Scientist: The target is the thiosulfate oxidation carrier protein SoxY, from Paracoccaceae.

Target sequence: MELTRRRTLALGAAALTVTLLPIPASAAVDAQELVERYTGGVNPGEGPLQLTAPAVAENGSAVAIEVACPGARSIRILAPANPTPDVCAVHFGPLAGEERLSTRIRMADTMDLIALAEMDDGSFVQATARVSVTVGGCR

Starting binder: MSIKEELEKNGFEPEIVGDPDDLTLRVRKKDKDGKLTKVFEIEKKKDESIEIYLDQGEDPENGLKLLPDIILRILKEFQ

In silico complex, binder last:
């Protein structure tokens, strides 16, 4: 489409400078998009999922957490501000006694941890815990 | 003592399987009849995420305290 006037220089220069600025690469992912990746777009609800974490972790290299969810087929732990936000998942076989995991995770920074459980009926349940990290766990 | 050696001393039979960029620690135990049955598996994926499969989670004090850093050490040890 051709412009009918020759007075496009000032507008073209302003538009050019705006469009040359790159969008910075994000170090963290959007928590909603991260969760949707694992639910396939299903919105998680509330349920019996418990995520236990300290309010403050002085060293992010080994933060003790516990997840438990009666009736879950699996529980996934997501740390949205980590370089790899998908930290771990546990899948329970039919002979697993409790749907529970105690572990330590690396947290790069202060964030809301997300636990995501897939229930036996195929629904999803979410829980979050804010953890303030004083010294971040290196990558 | 290595984590492999500790597992063996406690009656578990650990094994590393898979490819270098997708390794699995498979831990089995002999039952009363001498048959090897899976207790748990830990998979380290290419993107460094960890997948844990608890087939027999009847020992929550030991199996539920798996640390990602220890898992990474085990997989590195068995490369």
């Amino acid at each position: 489409m051709e412009l009918t006037r020759r007075r496009t220089l000032a507008l073209g220069a302003a538009a050019l400078t705006v469009t040359l600025l790159p969008i910075p690469a994000s170090a963290a992912v959007d928590a909603q998009e991260l969760v949707e990746r694992y639910t396939g777009g299903v919105n998680p609800g509330e349920g019996p999922l418990q995520l236990t974490a300290p309010a403050v972790a002085e060293n992010g290299s080994a933060v003790a957490i516990e997840v438990a969810c009666p009736g879950a087929r699996s529980i996934r732990i997501l740390a949205p501000a980590n370089p790899t936000p998908d930290v771990c998942a546990v899948h329970f076989g039919p002979l697993a006694g409790e749907e529970r995991l105690s572990t330590r995770i690396r947290m790069a920074d202060t964030m809301d941890l997300i636990a995501l459980a897939e229930m036996d009926d195929g629904s999803f349940v979410q829980a979050t815990a804010r953890v303030s990290v004083t010294v971040g766990g290196c990558r | 003592m290595s984590i492999k050696e500790e597992l063996e001393k406690n009656g578990f039979e650990p094994e590393i399987v898979g490819d270098p960029d997708d390794l699995t620690l498979r831990v089995r135990k002999k039952d009363k009849d001498g048959k090897l049955t899976k207790v748990f598996e830990i998979e380290k994926k290419k993107d460094e995420s960890i997948e844990i499969y608890l087939d027999q989670g009847e020992d929550p004090e030991n199996g539920l305290k798996l640390l990602p850093d220890i898992i990474l050490r085990i997989l590195k040890e068995f490369q």

Colleague: The structures and binding outcomes we discuss all come from computation, not measurement.

Scientist: The first step swaps binder Lys29 to Ile, Gln56 to Phe and Leu64 to Val. Lys29 has no steady target contact, loop residue Gln56 rests on target Leu95, and helical Leu64 on target Arg100. Does predicted affinity rise or fall?

Colleague: It falls. The binder shifts, with Phe56 on target Ala96, Val64 grazing Leu95 and Gly97, and Ile29 making no steady contact. No single swap can take the blame.

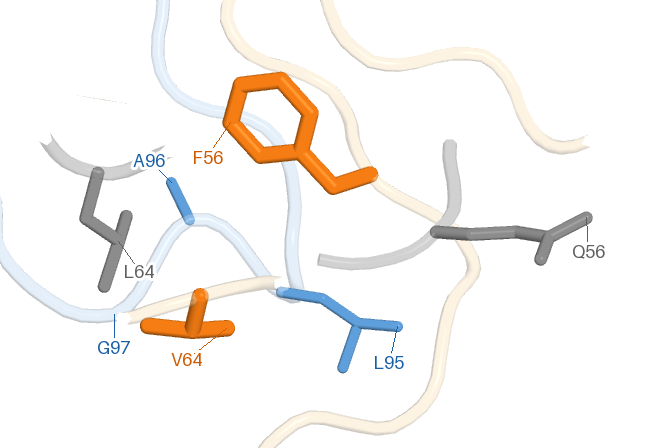
Leu64 to Val and Gln56 to Phe near target Leu95, Ala96 and Gly97, with old side chains gray, new ones orange and target residues blue. Only one of the repeated predictions is pictured each time, with dashes for its possible hydrogen bonds; only those that persist from model to model count as bonds in the text.

Scientist: What is your estimate for binder Gln56 to Pro alone, again replacing the residue on target Leu95?

Colleague: Binding weakens, by this estimate. The pose moves, and Pro56 meets target Ala96 instead. Proline restricts the backbone and lacks an amide hydrogen, which may suit this loop poorly.

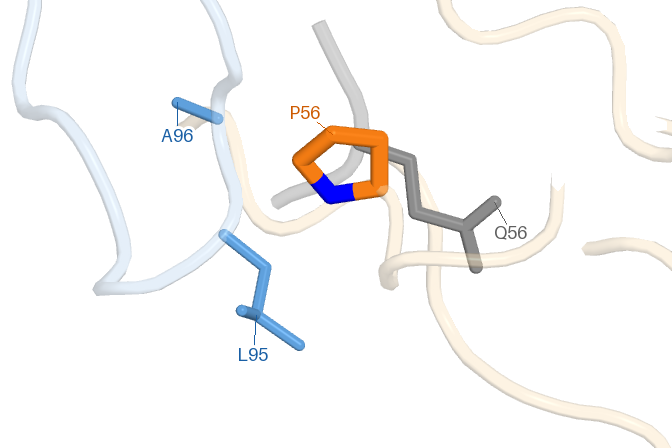
Gln56 to Pro beside target Leu95 and Ala96.

Scientist: Binder Pro60, in the second helix, has no steady target contact. Good or bad for predicted binding: Pro60 to Gln?

Colleague: Bad. The binder repositions and Gln60 only brushes target Leu95, which does little to explain the loss.

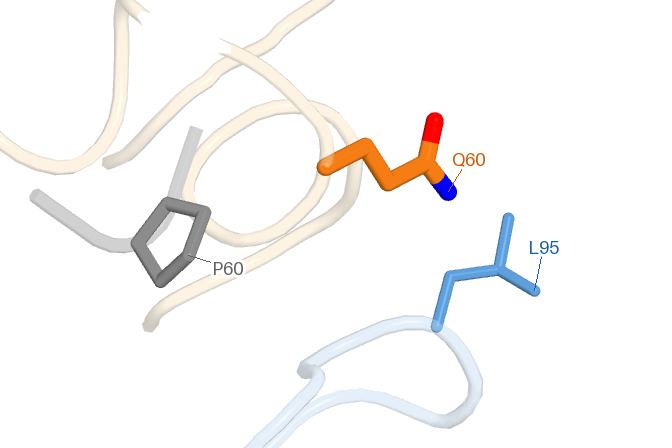
Pro60 to Gln near target Leu95.

Scientist: Binder Ile52, in the fourth strand, makes backbone hydrogen bonds with target Ala89 and His91 and packs against Val90. Would Ile52 to Leu strengthen the modelled grip?

Colleague: No, it weakens it. Leu52 keeps those contacts and adds target Leu101, but the pose shifts. Isoleucine branches next to the backbone and favors strands, so its shape may fit this pairing better.

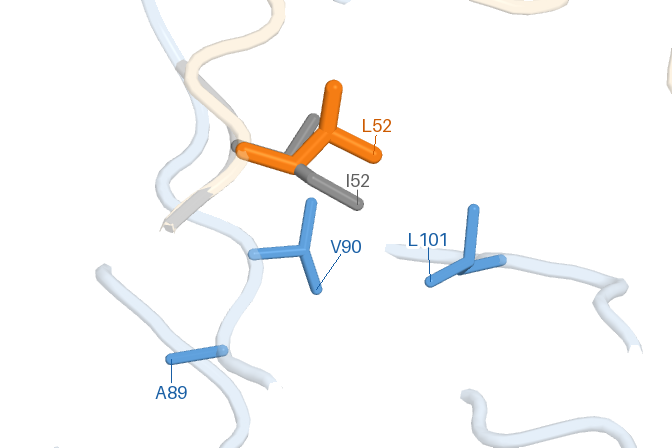
Ile52 to Leu among target Ala89, Val90 and Leu101.

Scientist: Binder Leu64 lies against target Arg100. Is the Leu64 to Lys variant predicted to hold on more tightly?

Colleague: Seemingly not; its grip loosens. Lys64 settles on target Ala96 in an altered pose. A positive charge may be unwelcome beside Arg100.

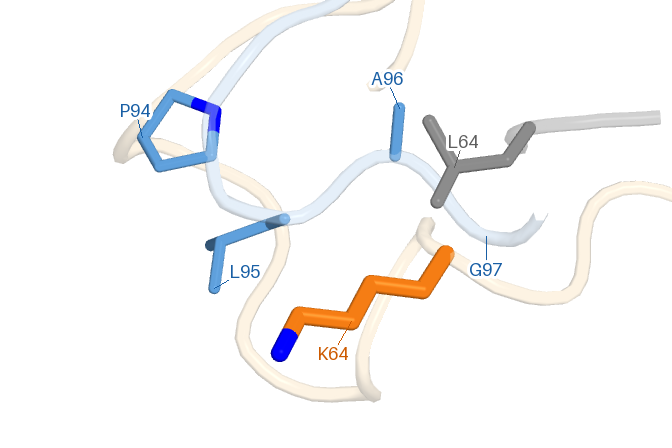
Leu64 to Lys by target Pro94, Leu95, Ala96 and Gly97.

Scientist: Binder Leu54, on the fourth strand, packs against target Val90 and Phe92, and its backbone bonds to His91 and Gly93. Is predicted binding diminished with Leu54 to Met?

Colleague: No, it is about the same. Met54 keeps these contacts despite a shift in pose, so another flexible hydrophobic side chain seems acceptable. The starting design remains the running best.

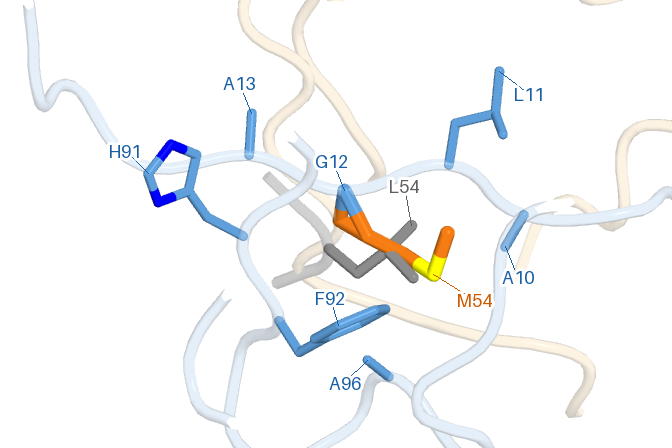
Leu54 to Met, with target residues including His91, Phe92 and Ala96.

Scientist: Binder Ser49, in the loop before that strand, touches target Asp86. Tell me whether Ser49 to Pro gains or loses predicted affinity.

Colleague: It gains, and becomes the running best. Pro49 still touches Asp86, but the pose adjusts. Binder Ile71 reaches target Leu101, binder Leu72 reaches target Ala62, and binder Glu51 no longer sits near the like charge of Asp86. Proline may stiffen the strand's entrance in a helpful orientation.

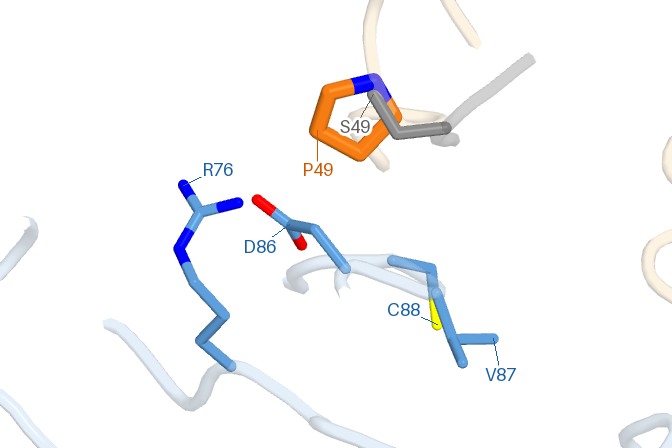
Ser49 to Pro near target Arg76, Asp86, Val87 and Cys88.

Scientist: In this new running best, binder Leu64 has no steady target contact. How would you estimate Leu64 to Asn affects binding?

Colleague: It preserves it, by this estimate. Asn64 makes no steady contact either, which is probably why little changes. The swap is not kept.

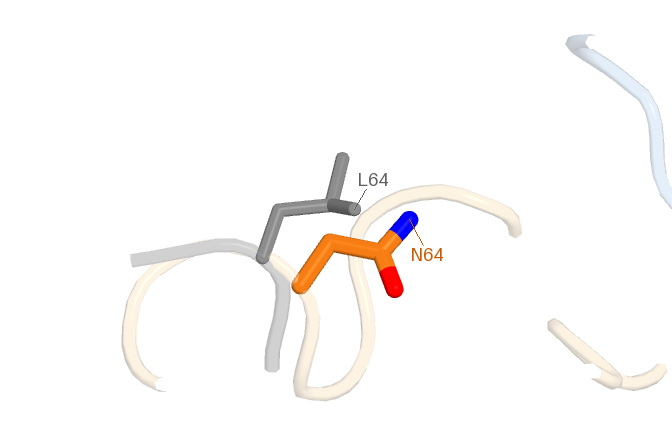
Leu64 to Asn, with no target residue close enough to draw.

Scientist: Binder Pro49 touches target Asp86. Binder Glu51 forms a salt bridge with target Arg76 and a hydrogen bond to His91, while helical Pro68 rests on target Ser102 and Thr103. Good or bad in the prediction: Pro49 to Val, Glu51 to Tyr and Pro68 to Lys together?

Colleague: Very bad, and no reliable binding arrangement emerges. Tyrosine cannot form the salt bridge, a plausible cost, but losing either proline could matter too.

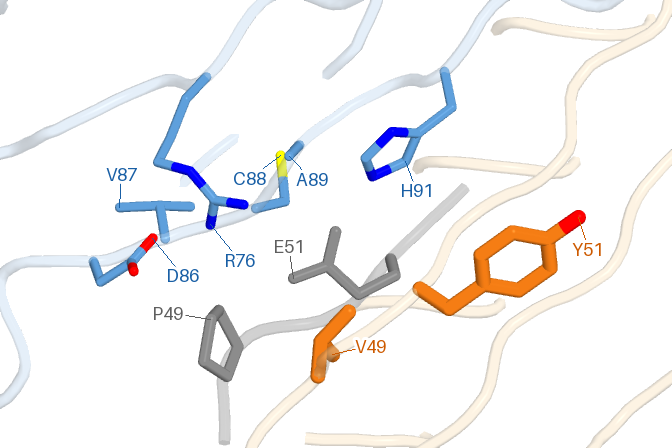
Glu51 to Tyr and Pro49 to Val, laid onto the earlier pose near target Arg76, Asp86 and His91.

Scientist: Binder Ile50 bonds through its backbone to target Ala89, Glu51 engages target Arg76 and His91, and Leu54 covers target Val90 and Phe92. Would Ile50 to Val, Glu51 to Tyr and Leu54 to Val strengthen the computed grip?

Colleague: No, they weaken it greatly, leaving the binder's placement uncertain. Tyr51 recurs here, which casts suspicion on it, but the valines also remove hydrophobic bulk from the strand.

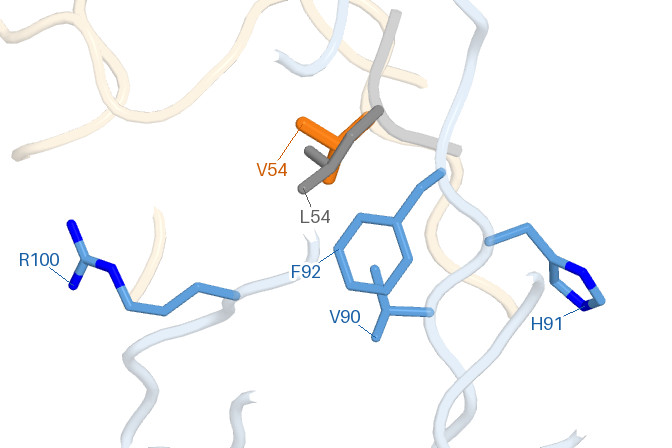
Leu54 to Val near target Val90, His91, Phe92 and Arg100.

Scientist: Binder Lys76, late in the second helix, lies against target Arg106. Should we expect Lys76 to Leu to hold more tightly?

Colleague: Seemingly not; the expected grip stays similar. Leu76 packs on target Ala62 and has a backbone hydrogen bond with Arg106, while binder Pro68 loses target Thr103. Those changes may cancel, and Lys76 stays.

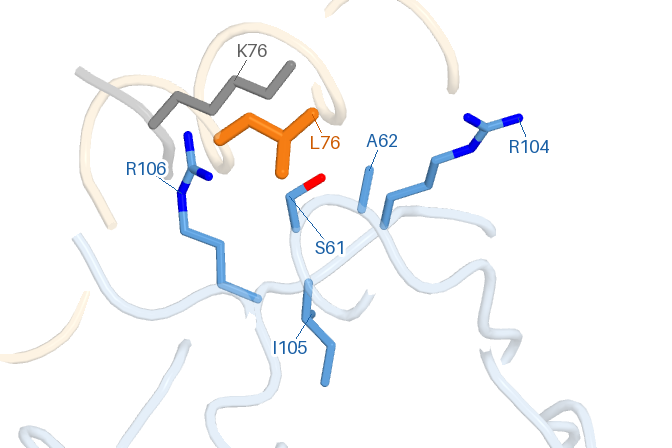
Lys76 to Leu near target Ser61, Ala62 and Arg106.

Scientist: Back to binder Pro49, resting on target Asp86. Does Pro49 to Asn diminish predicted binding?

Colleague: Yes, it does, although Asn49 adds a hydrogen bond to Asp86 and binder Gln79 adds one to target Arg106. Binder Glu51 is near Asp86 again, binder Pro68 loses target Thr103, and binder Ile71 loses target Leu101. As with serine, the more flexible residue seems to position the binder less well.

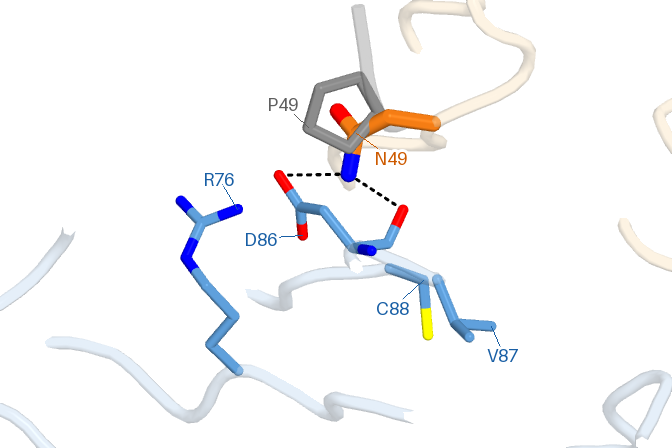
Pro49 to Asn near target Arg76, Asp86, Val87 and Cys88.

Scientist: Binder Ile52 pairs with target Ala89 and His91 and packs against Val90. Does Ile52 to Thr gain or lose computed affinity?

Colleague: It loses a great deal, with no dependable pose. Threonine keeps the branching but is smaller and polar, so this site probably needs hydrophobic bulk as well as shape.

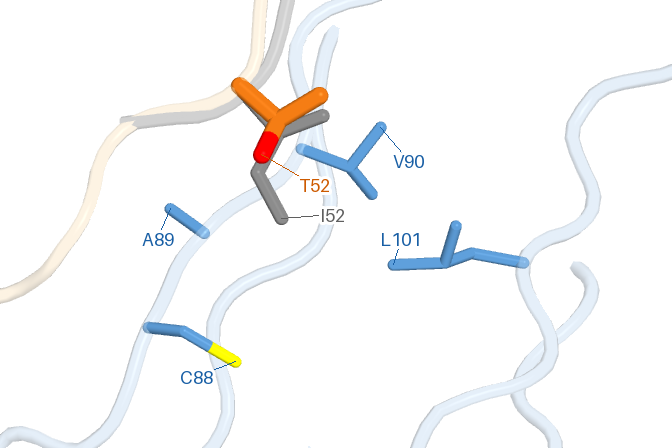
Ile52 to Thr among target Cys88, Ala89, Val90 and Leu101.

Scientist: Binder Ile50 has its backbone hydrogen bond with target Ala89. What is your best estimate for Ile50 to Phe?

Colleague: It weakens binding, by this estimate. The bond survives, so the contacts offer no explanation. Perhaps the bulky ring fits the strand less well.

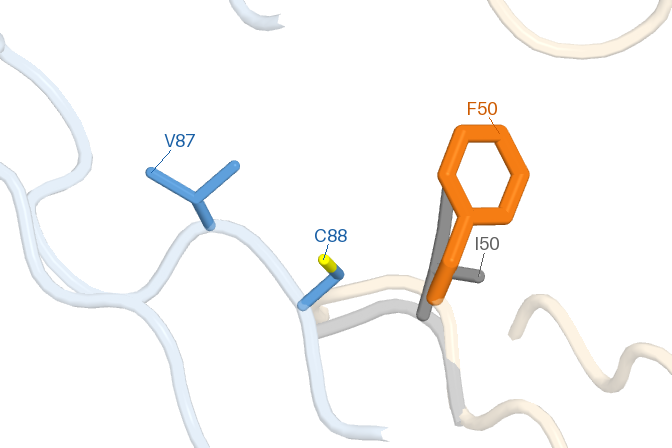
Ile50 to Phe beside target Val87 and Cys88.

Scientist: Binder Glu51 engages target Arg76 and His91, Ile52 sits on target Val90, and Lys76 on target Arg106. Good or bad for modelled binding: Glu51 to Lys, Ile52 to Val and Lys76 to Leu?

Colleague: Very bad, with no trustworthy placement. Leu76 alone changes little, so suspicion falls on the strand. Lys51 would put a positive charge opposite Arg76, and Val52 would fill less space, but their effects cannot be separated.

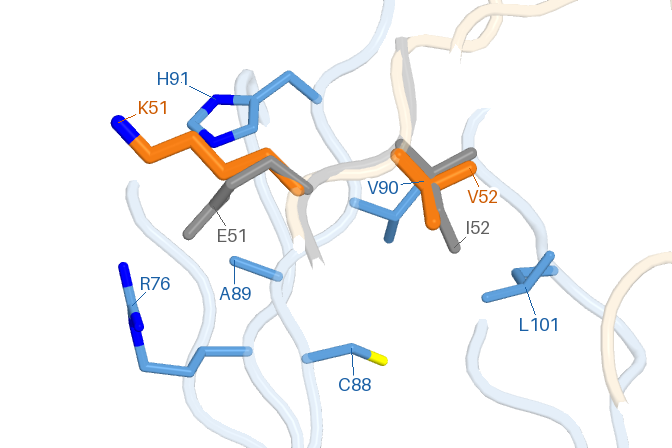
Ile52 to Val and Glu51 to Lys near target Arg76, Val90 and His91.

Scientist: Binder Leu75, in the second helix, packs against target Val87 and Ile105. Would Leu75 to Met strengthen the predicted grip?

Colleague: Yes, and it joins Pro49 in the running best. Met75 keeps both partners, and binder Leu67 now reaches target Leu101. The longer, more flexible side chain may let the helix settle better against this hydrophobic patch.

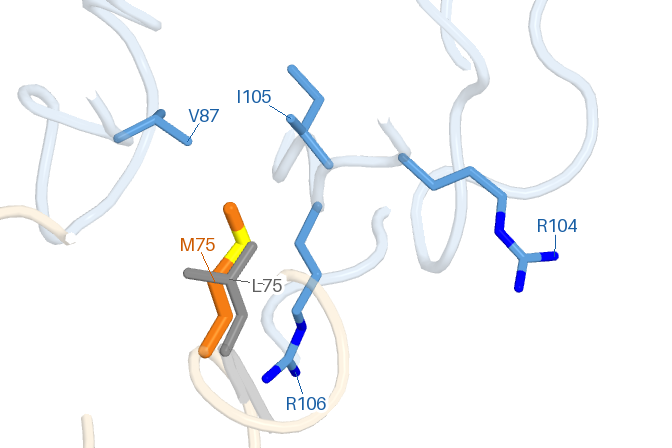
Leu75 to Met near target Val87, Arg104, Ile105 and Arg106.

Scientist: Binder Ile52 now packs on target Cys88 and Val90, still pairing with Ala89 and His91. In this background, is Ile52 to Leu modelled to hold more tightly?

Colleague: Seemingly not; its grip loosens sharply. Leu52 keeps its backbone bonds but trades Cys88 for target Leu101, which binder Leu67 stops touching. Backbone bonds from binder Ile50 to target Val87 and binder Asp55 to target Ala96 also disappear. Leucine's shape appears to disturb the pairing at both ends.

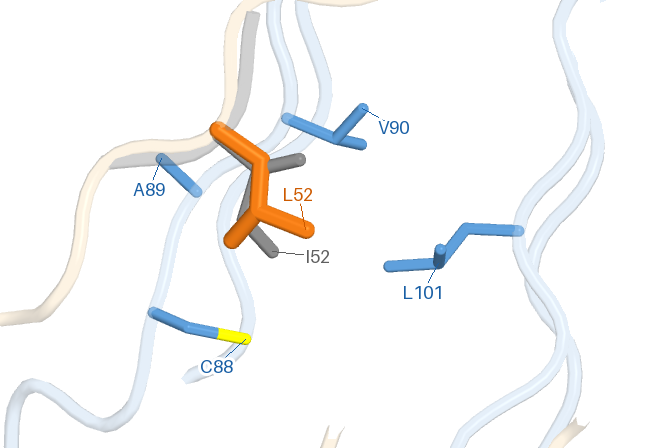
Ile52 to Leu among target Cys88, Ala89, Val90 and Leu101.

Scientist: Binder Pro60, Asn62 and Leu64, all in the second helix, lack steady target contacts. Is predicted binding diminished by Pro60 to Gln, Asn62 to Lys and Leu64 to Asn together?

Colleague: No, it is greatly enhanced, and all three are kept. Gln60 hydrogen bonds to the backbone of target Ala96 and Glu98, Asn64 skims target Arg100, and Lys62 has no steady contact. Binder Asp55 gives up its Ala96 bond, packs on target Gly93 and Leu95, and bonds to the Leu95 backbone. Binder Leu67 loses target Leu101.

A better hold on this target loop may explain the gain. Yet in earlier backgrounds Gln60 alone is unfavorable and Asn64 neutral, and Lys62 is never tried alone, so the credit belongs to the combination.

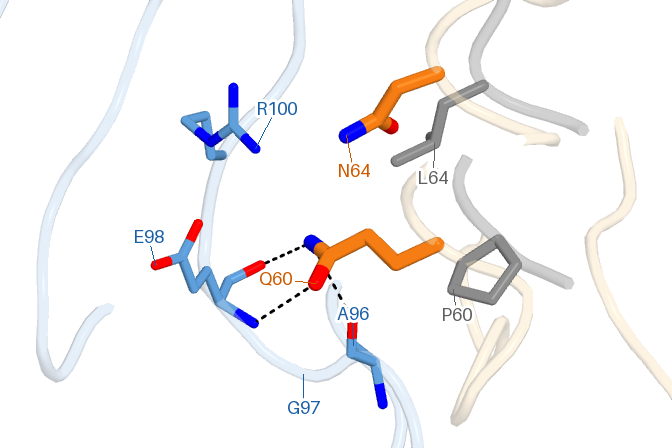
Pro60 to Gln and Leu64 to Asn near target Ala96, Gly97, Glu98 and Arg100.

Scientist: Which design is best overall?

Colleague: This one, carrying Pro49, Gln60, Lys62, Asn64 and Met75. It is predicted to bind far better than the start, with a confidently modelled interface.

Final binder: MSIKEELEKNGFEPEIVGDPDDLTLRVRKKDKDGKLTKVFEIEKKKDEPIEIYLDQGEDQEKGNKLLPDIILRIMKEFQ

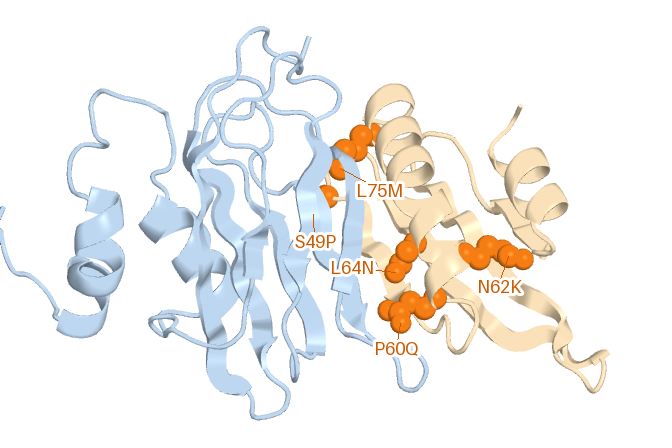
The final complex, with the target pale blue, the binder pale orange and side chains that differ from the start as orange spheres.

Scientist: So what does this target want from a binder?

Colleague: The predictions favor a strand, binder residues 50 to 54, paired backbone to backbone along target Val87 to Gly93, with proline at 49 leading in. They favor isoleucine at 50 and especially 52, and leucine or methionine at 54 against target Val90 and Phe92. Binder Tyr53 rests on target His91. Glutamate at 51 complements target Arg76, though it is never swapped alone.

Beyond the strand, binder residues 55 to 57 and polar Gln60, with its accompanying swaps, hold the target loop from Gly93 to Glu98. The helix supplies hydrophobic packing: binder Pro68 on target Ser102 and Thr103, Ile71 on Leu101, Leu72 on Ala62 and Arg104, and preferably methionine at 75 on Val87 and Ile105.

The predictions disfavor leucine or threonine at 52, phenylalanine at 50, serine or asparagine at 49, and combinations that remove Glu51. In the starting background they also disfavor proline at 56 and lysine at 64. An added contact seems of little use here if it unsettles the strand pairing or helix packing.